Tuning a minibinder against a Knr4/Smi1-like protein

The surface this binder covers is a patchwork of helices, loops and strands, with aromatic side chains and prolines set among charged and polar groups. It belongs to a Knr4/Smi1-like domain-containing protein from Chitinophagaceae.

Target sequence: MKSEITFPEDLTDFLYWVKETTEEYWSKVPHDKSIHGAKWLPLTDQQIDELELRYSIKFGIEHRAFLRILHTIDKHYYDEEPVSEEEPPVEDEEKYEESEEERKEREFWIPPYRPSFFYNWITEKEWIESRLAWIDDFYTSSILGINRSWLHSWGPRPESDEEKVRIFREWYHKAPRLLPITAHTFLMDDAGHGLRPVMSVHGFDTIIMAWSLRHFLIREFATELGLTDIYYDEDDPEGYLDLVKGIPELDALQTIRLDDADIPYWKEVLTYYNHPDQNCWQGFWVPASKPKL

Starting binder, 78 residues in three helices: MNFELFTDEEKEKLLKELMINLKRIASILPGTKGGVKKGRVSYSLYKRIKRVLESGIYENEEMQEIHDEFMSILKANR

Computed backbone of the complex, before any changes:
């Protein structure tokens, strides 16, 4: 029975508990070569200071603590994915002479090497640069593309593409900063009032991934932390793993209402698709009226 | 989506935008859990979109299937 499960309250104690518990778990999984024996690779304060200077950024208090104690894992989860399940080429068996262009395309989508799950700020400079540009690039595509994404707070949508981008960037530069931690997820800095969520960003498809870094880490490492159980429903009669129920801290998070949360600037994006005129359309042009069926 | 309301030029523009966004999503997949399988699904859709663009034939049912699959990929990677 796990109804009395609690976690260290202090940020530093919590992060070290995650570090020690995950590393202990990884030391005991010899069948899983992708993660067996994995260790976190924390950064020094000097290294973090150098990153802030290099990229002209400032990590929030929680993000800095994360980098200082955890940062990234020295293994790549996906190196051992079964290759034998590759789709057999029906006519590609004659193509032992795959061109270099064809190989580069295939390897972009199915790479032989995988980046770190948590970005390695020391060794993965190109990934970091791409993710620091991610929000600006993806939002720009959304406002200029077929979706014609546009926030109410930005006023009338102008005709000029240059003016659209200018309005977005003025807003974006005033908003609480979002800095990358994994893949497409970003941690809000201390300038966000109240909650500092982890957010998933695919242009205007921007959602709360977790209400805090703490919550994100608990969910991401639920297995390693011993917090999973098997559940059954009609759609999955063989069962699936998910978080154990009855953890008071986690249950309390389910009562948070986005409408009541203090998330300046970003709340309008987080609620963008709740508006009746916009809620059905992602990545598509939105006509002035709903299309007939 | 009702593609009867779209011209062939609009369908083409949509497919090109989907390819750009699919490449963005795919660039993050290798670092995620299950990224190889997700990469195969994404590559299959990318090739399907390329084939439609090369043919220049924008059947409404095909457009709808492509859109539905893209939305499925997006939602699975939120």

All structures and effects on binding here are computed, so treat them as plausible estimates rather than measurements.

The binder's first helix runs from target Ile146, past Phe138 and Trp134, to Pro111 and Pro115. Its second helix lies beside target Trp109, and its C-terminal end reaches target His184, His202 and Asp205. Each variant is compared with the parent, the best design so far. Mutations are always in the binder, and residues numbered above 78 are always the target's.

1. Leu14Phe and Gly31Phe together are predicted to strengthen binding. Gly31 only grazes the target, whereas Phe31 settles against Arg114, Tyr119, Glu124, Trp127 and Ala183. Phe14 keeps the leucine's contact with target Ile146 and adds Trp285. Both rings plausibly cover unused surface, though their shares cannot be separated. This variant becomes the parent.

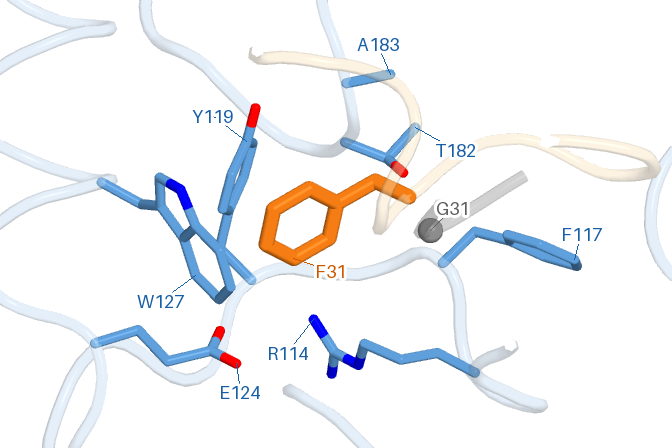
Gly31Phe near target Tyr119, Trp127 and Ala183, with the old residue in gray, the new one in orange and target residues in blue. Each close-up shows one of several predicted models, with close polar atoms joined by dashes; the text follows the consensus of the predictions, so the two can differ.

2. Val36Arg leaves predicted binding about the same. In the second helix, valine skims target Ile110 and Pro111, while arginine rests on Ile110 and hydrogen-bonds to the Pro111 backbone. The cost of ordering a flexible side chain may cancel that gain. The parent stays.

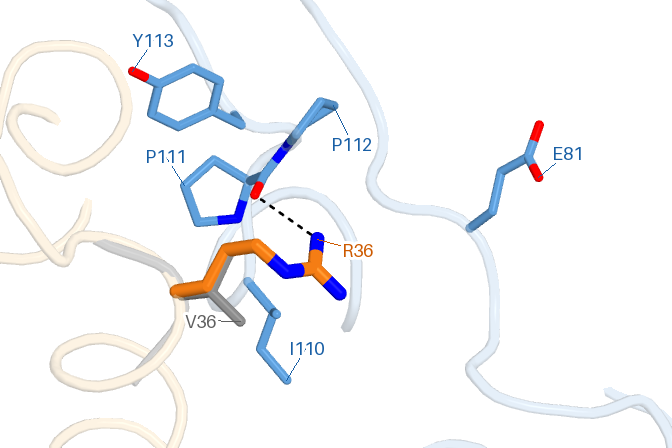
Val36Arg beside target Ile110, Pro111 and Pro112.

3. Arg24Trp makes little difference to predicted binding. Both side chains lie against target Trp134 and Phe138, but tryptophan touches Ser141 without arginine's hydrogen bond. Its broad ring may make up for the lost bond. Arg24 is retained.

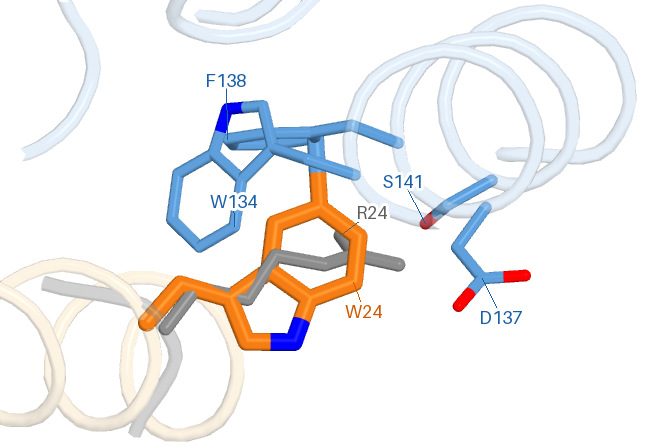
Arg24Trp with target Trp134, Asp137, Phe138 and Ser141.

4. The combination of Phe31Trp, Gly34Asn and Gly35Pro is predicted to strengthen binding. Trp31 keeps target Tyr119, Trp127 and Ala183 and trades Arg114 for Pro115. Pro35 now meets Arg114, which Asn34 only brushes. The larger ring may fit better, or replacing two glycines may stiffen the turn into the second helix. All three mutations are carried forward.

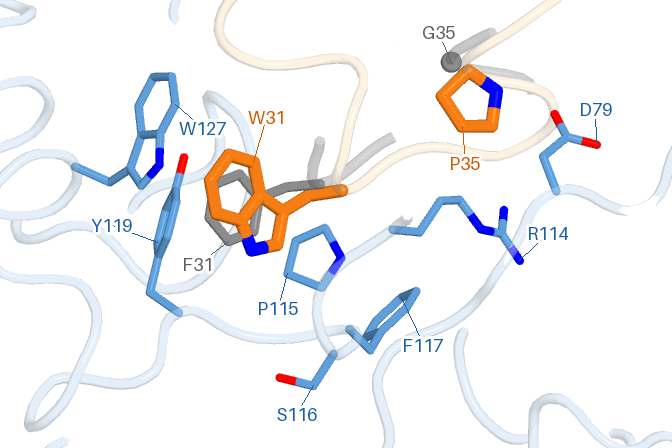
Phe31Trp and Gly35Pro among target Arg114, Pro115, Tyr119 and Trp127.

5. Lys13Glu, Lys23Arg and Trp31Gly are predicted to weaken binding greatly. Glu13 moves from target Gly145 to Ile146, and Arg23 gains a salt bridge to Glu105. Gly31, however, keeps only faint contacts where the ring sat, and binder Ser27 loses its hydrogen bonds to Arg131. The missing ring is the likeliest cause, and the parent stands.

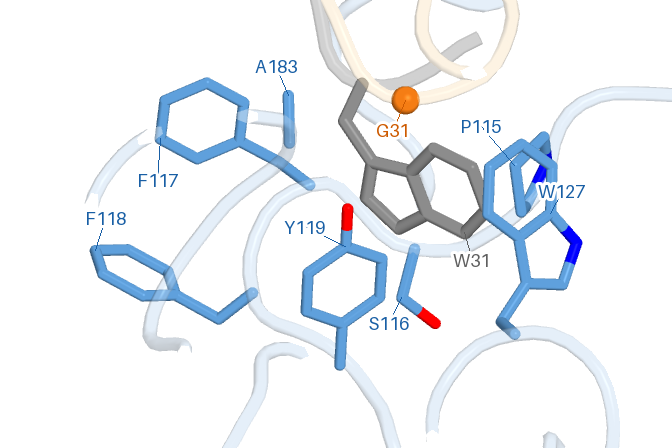
Trp31Gly facing target Pro115, Tyr119, Trp127 and Ala183.

6. On its own, Pro30Asp is predicted to weaken binding sharply. Proline nestles against target Pro111 and Pro115, while aspartate hardly reaches Ala183. Neighbouring Trp31 also loses Pro115, Tyr119 and Trp127. Proline probably supplies both a nonpolar surface and a backbone shape that positions the tryptophan, so losing it costs twice. Pro30 stays.

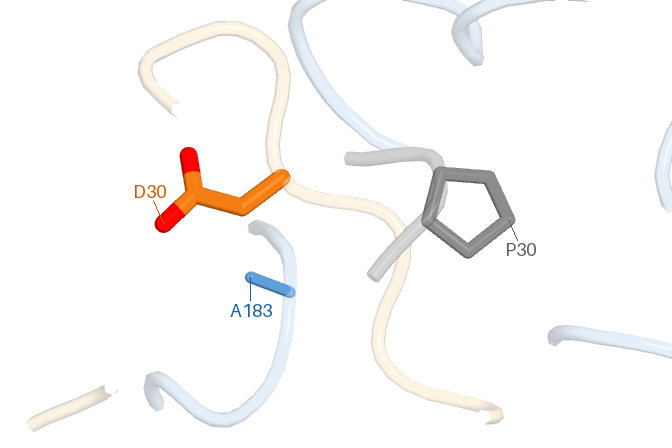
Pro30Asp near target Ala183, with the parent laid onto the new pose.

7. With Met1Leu, predicted binding is essentially unchanged. Leucine finds target Val286 where methionine had no stable partner, but binder Ser27, Pro35 and Leu74 lose contact with Phe108, Arg114 and Trp285, respectively. These changes may offset one another, and the mutation is not kept.

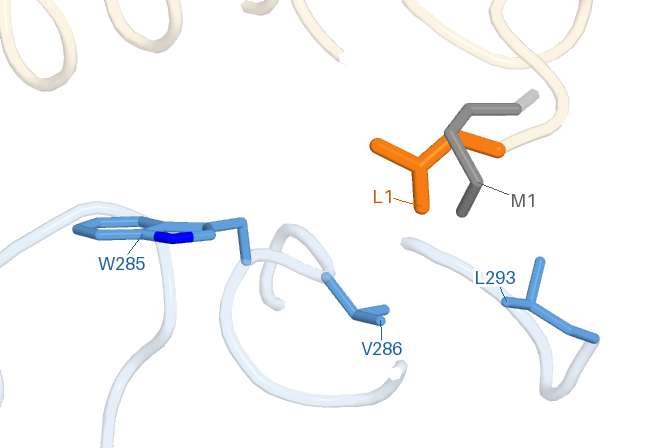
Met1Leu beside target Trp285, Val286 and Leu293.

8. Ile28Tyr is predicted to strengthen binding. In the first helix, tyrosine preserves isoleucine's contacts with target Trp134, Ala183 and His184 and extends to His202, forming a hydrogen bond. Binder Trp31 also gains Glu124, although Arg78 loses a backbone hydrogen bond to Ser200. A ring with a polar tip appears to suit this partly nonpolar, histidine-lined patch. This is the new parent.

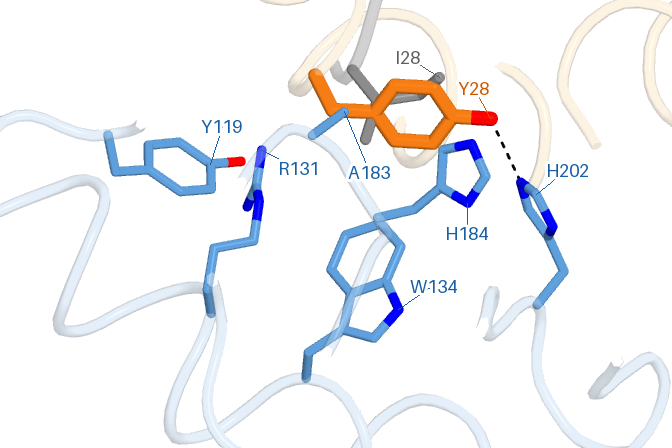
Ile28Tyr among target Trp134, Ala183, His184 and His202.

9. Pairing Leu22Phe with Arg78Met is predicted to weaken binding substantially. Position 22 still touches target Trp109, but Met78 gives up arginine's salt bridge to Asp205 and its contact with Ile207. The lost charge pair is the more obvious explanation, though the bulkier Phe22 may contribute. Neither mutation is kept.

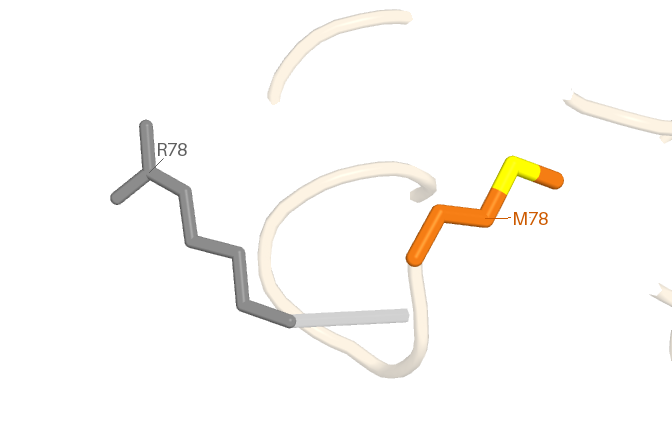
Arg78Met, with the parent laid onto the new pose and no target residue close enough to draw.

10. Glu17Asp plus Trp31His has no clear effect on predicted binding. The shorter Asp17 keeps the hydrogen bond to the target's Ile146 backbone but loses its packing there. His31 remains against Pro115, Tyr119, Trp127 and Ala183, and hydrogen-bonds to Glu124 and, through the backbone, Thr182. These bonds may compensate for a smaller ring. The parent is unchanged.

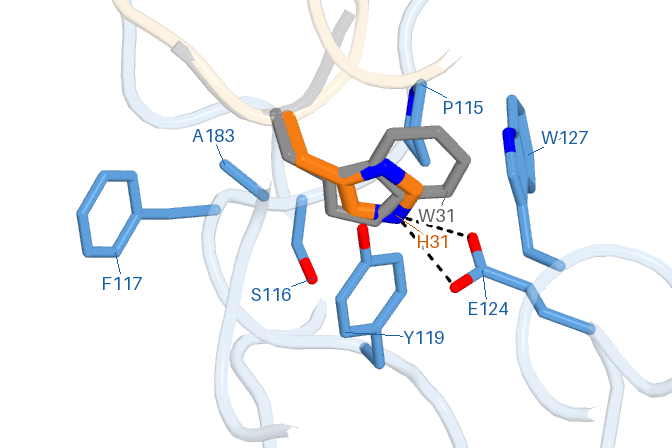
Trp31His with target Pro115, Tyr119, Glu124 and Trp127.

11. Predicted binding holds level with Asn2Val and Leu22Gln. Val2 reaches target Val286, Pro287 and Ala288, where asparagine had no lasting contact, and Gln22 lies against Trp109 as leucine did. Extra contact at the N-terminus again brings no evident benefit, so the parent stays.

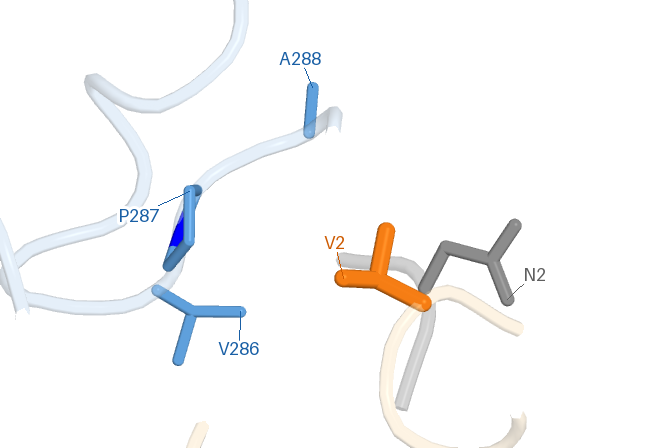
Asn2Val next to target Val286, Pro287 and Ala288.

12. Together, Tyr28His, Tyr43Arg and Asn77Pro are predicted to weaken binding severely. His28 hydrogen-bonds to target His184 but loses Trp134 and His202. Arg43 turns a hydrogen bond with Glu105 into a salt bridge, while Pro77 loses the backbone hydrogen bond to His184 and may distort the third helix. The binder shifts, and its Arg78 salt bridge breaks. No single mutation can be blamed, and all are dropped.

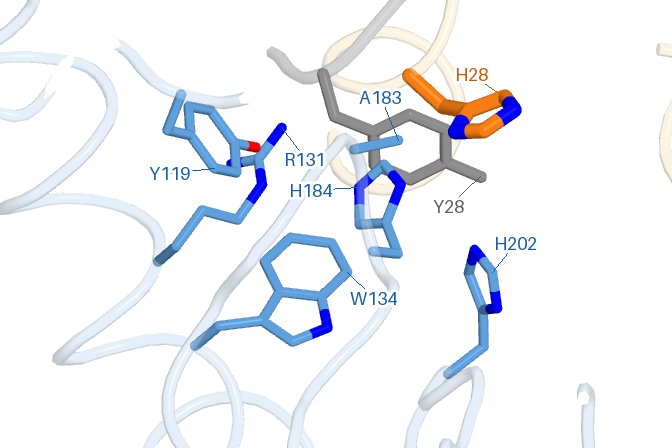
Tyr28His near target Trp134, His184 and His202.

13. Arg24Met is predicted to weaken binding. Methionine still touches target Trp134 and Phe138 but lacks arginine's hydrogen bonds to Ser141 and the Asp137 backbone. Binder Tyr28 also loses its packing against His202. Since tryptophan is tolerated in variant 3, this position seems to need either hydrogen bonds or a broad, flat group, and methionine offers neither. Arg24 stays.

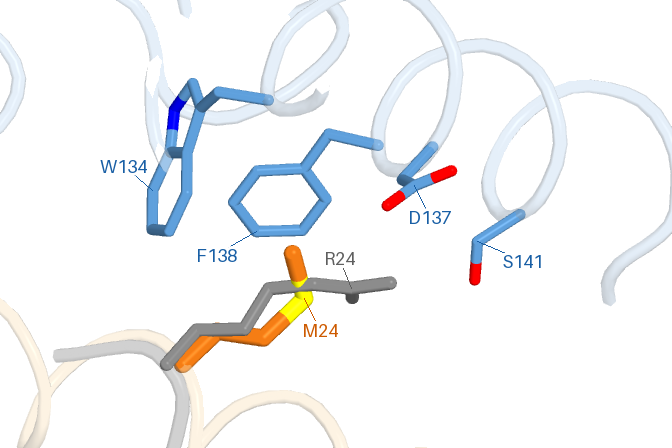
Arg24Met beside target Trp134, Asp137, Phe138 and Ser141.

14. A large weakening of binding is predicted for Phe6Leu with Ser27Val. Leu6 loses the phenylalanine's contact with target Trp285. Val27 touches Phe108 and Trp127 but forfeits serine's hydrogen bonds to Arg131, a partner better suited to a hydroxyl than to a branched hydrocarbon. Either loss could matter, and the parent is retained.

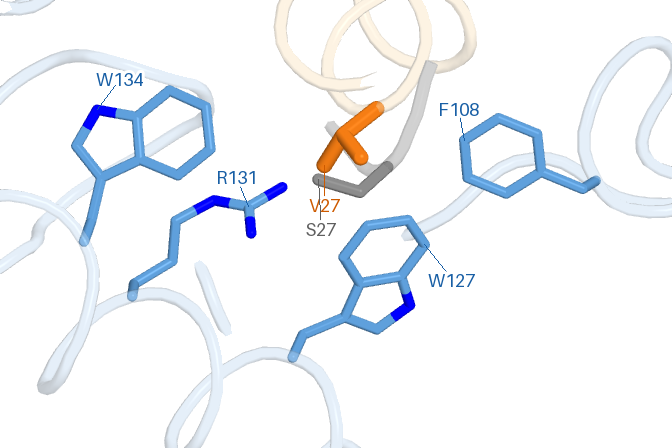
Ser27Val among target Phe108, Trp127, Arg131 and Trp134.

15. Phe6Met, Lys33Arg and Gly39Arg are predicted to weaken binding drastically. In the parent, Phe6 touches target Trp285, Lys33 has no consistent partner, and Gly39 sits just within reach of Trp109 and Ile110. The variant cannot be placed reliably on the target, so contacts do not explain the result. It is set aside.

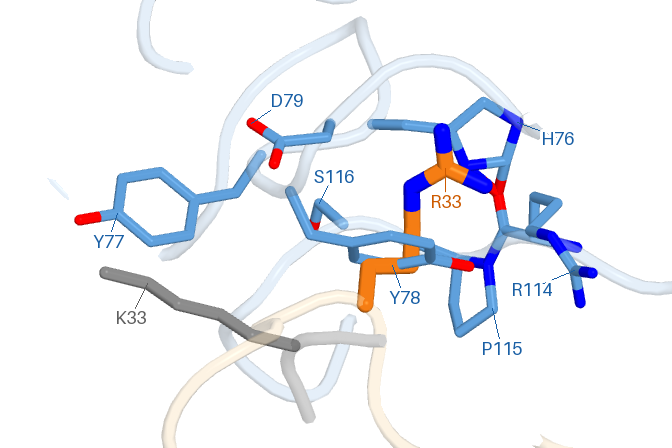
Lys33Arg near target Tyr77, Tyr78 and Arg114, with the variant laid onto the parent's pose.

16. Restoring starting residues through Tyr28Ile, Trp31Gly and Pro35Gly is predicted to weaken binding greatly. Ile28 falls short of target His202, and Gly31 vacates the site by Tyr119 and Trp127. A new backbone hydrogen bond from Gly35 to target Glu80 apparently cannot compensate. The parent stays.

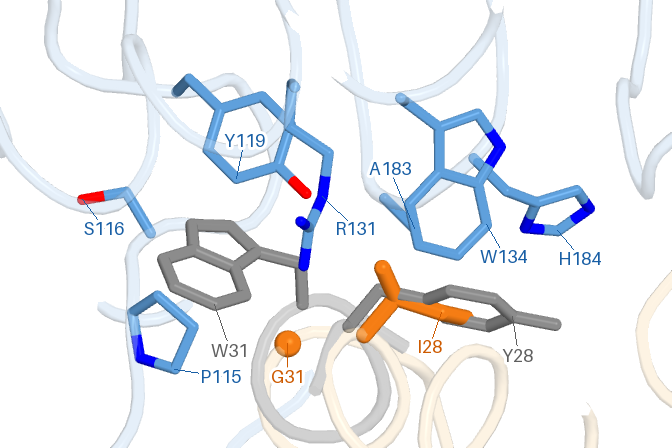
Tyr28Ile and Trp31Gly with target Pro115, Tyr119, Trp134 and His184.

The best design overall is variant 8, which carries Leu14Phe, Ile28Tyr, Gly31Trp, Gly34Asn and Gly35Pro. It is predicted to bind far more strongly than the starting binder, and its interface is modelled with confidence.

Final sequence: MNFELFTDEEKEKFLKELMINLKRIASYLPWTKNPVKKGRVSYSLYKRIKRVLESGIYENEEMQEIHDEFMSILKANR

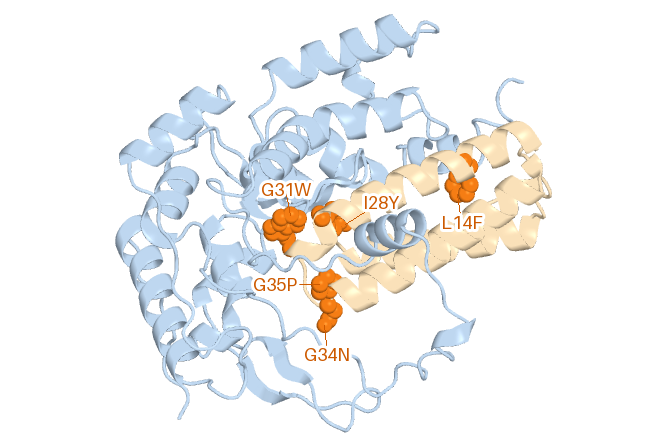
The final complex, with the target in pale blue, the binder in pale orange and side chains that differ from the start as orange spheres.

The predictions favor a binder anchored by the end of its first helix. Position 31 wants a ring against target Tyr119 and Trp127: tryptophan is carried forward, though phenylalanine and histidine also fit. Pro30 suits the target's prolines, and Tyr28 spans Trp134 to His202. Position 24 favors arginine or tryptophan over methionine.

Less directly, combined mutations support keeping Ser27 for target Arg131, Phe6 and Phe14 for Trp285, Asn77 for His184 and Arg78 for Asp205. The predictions argue against glycine at 31, aspartate at 30 and removing those polar partners, while added contacts at positions 1, 2 and 36 offer little.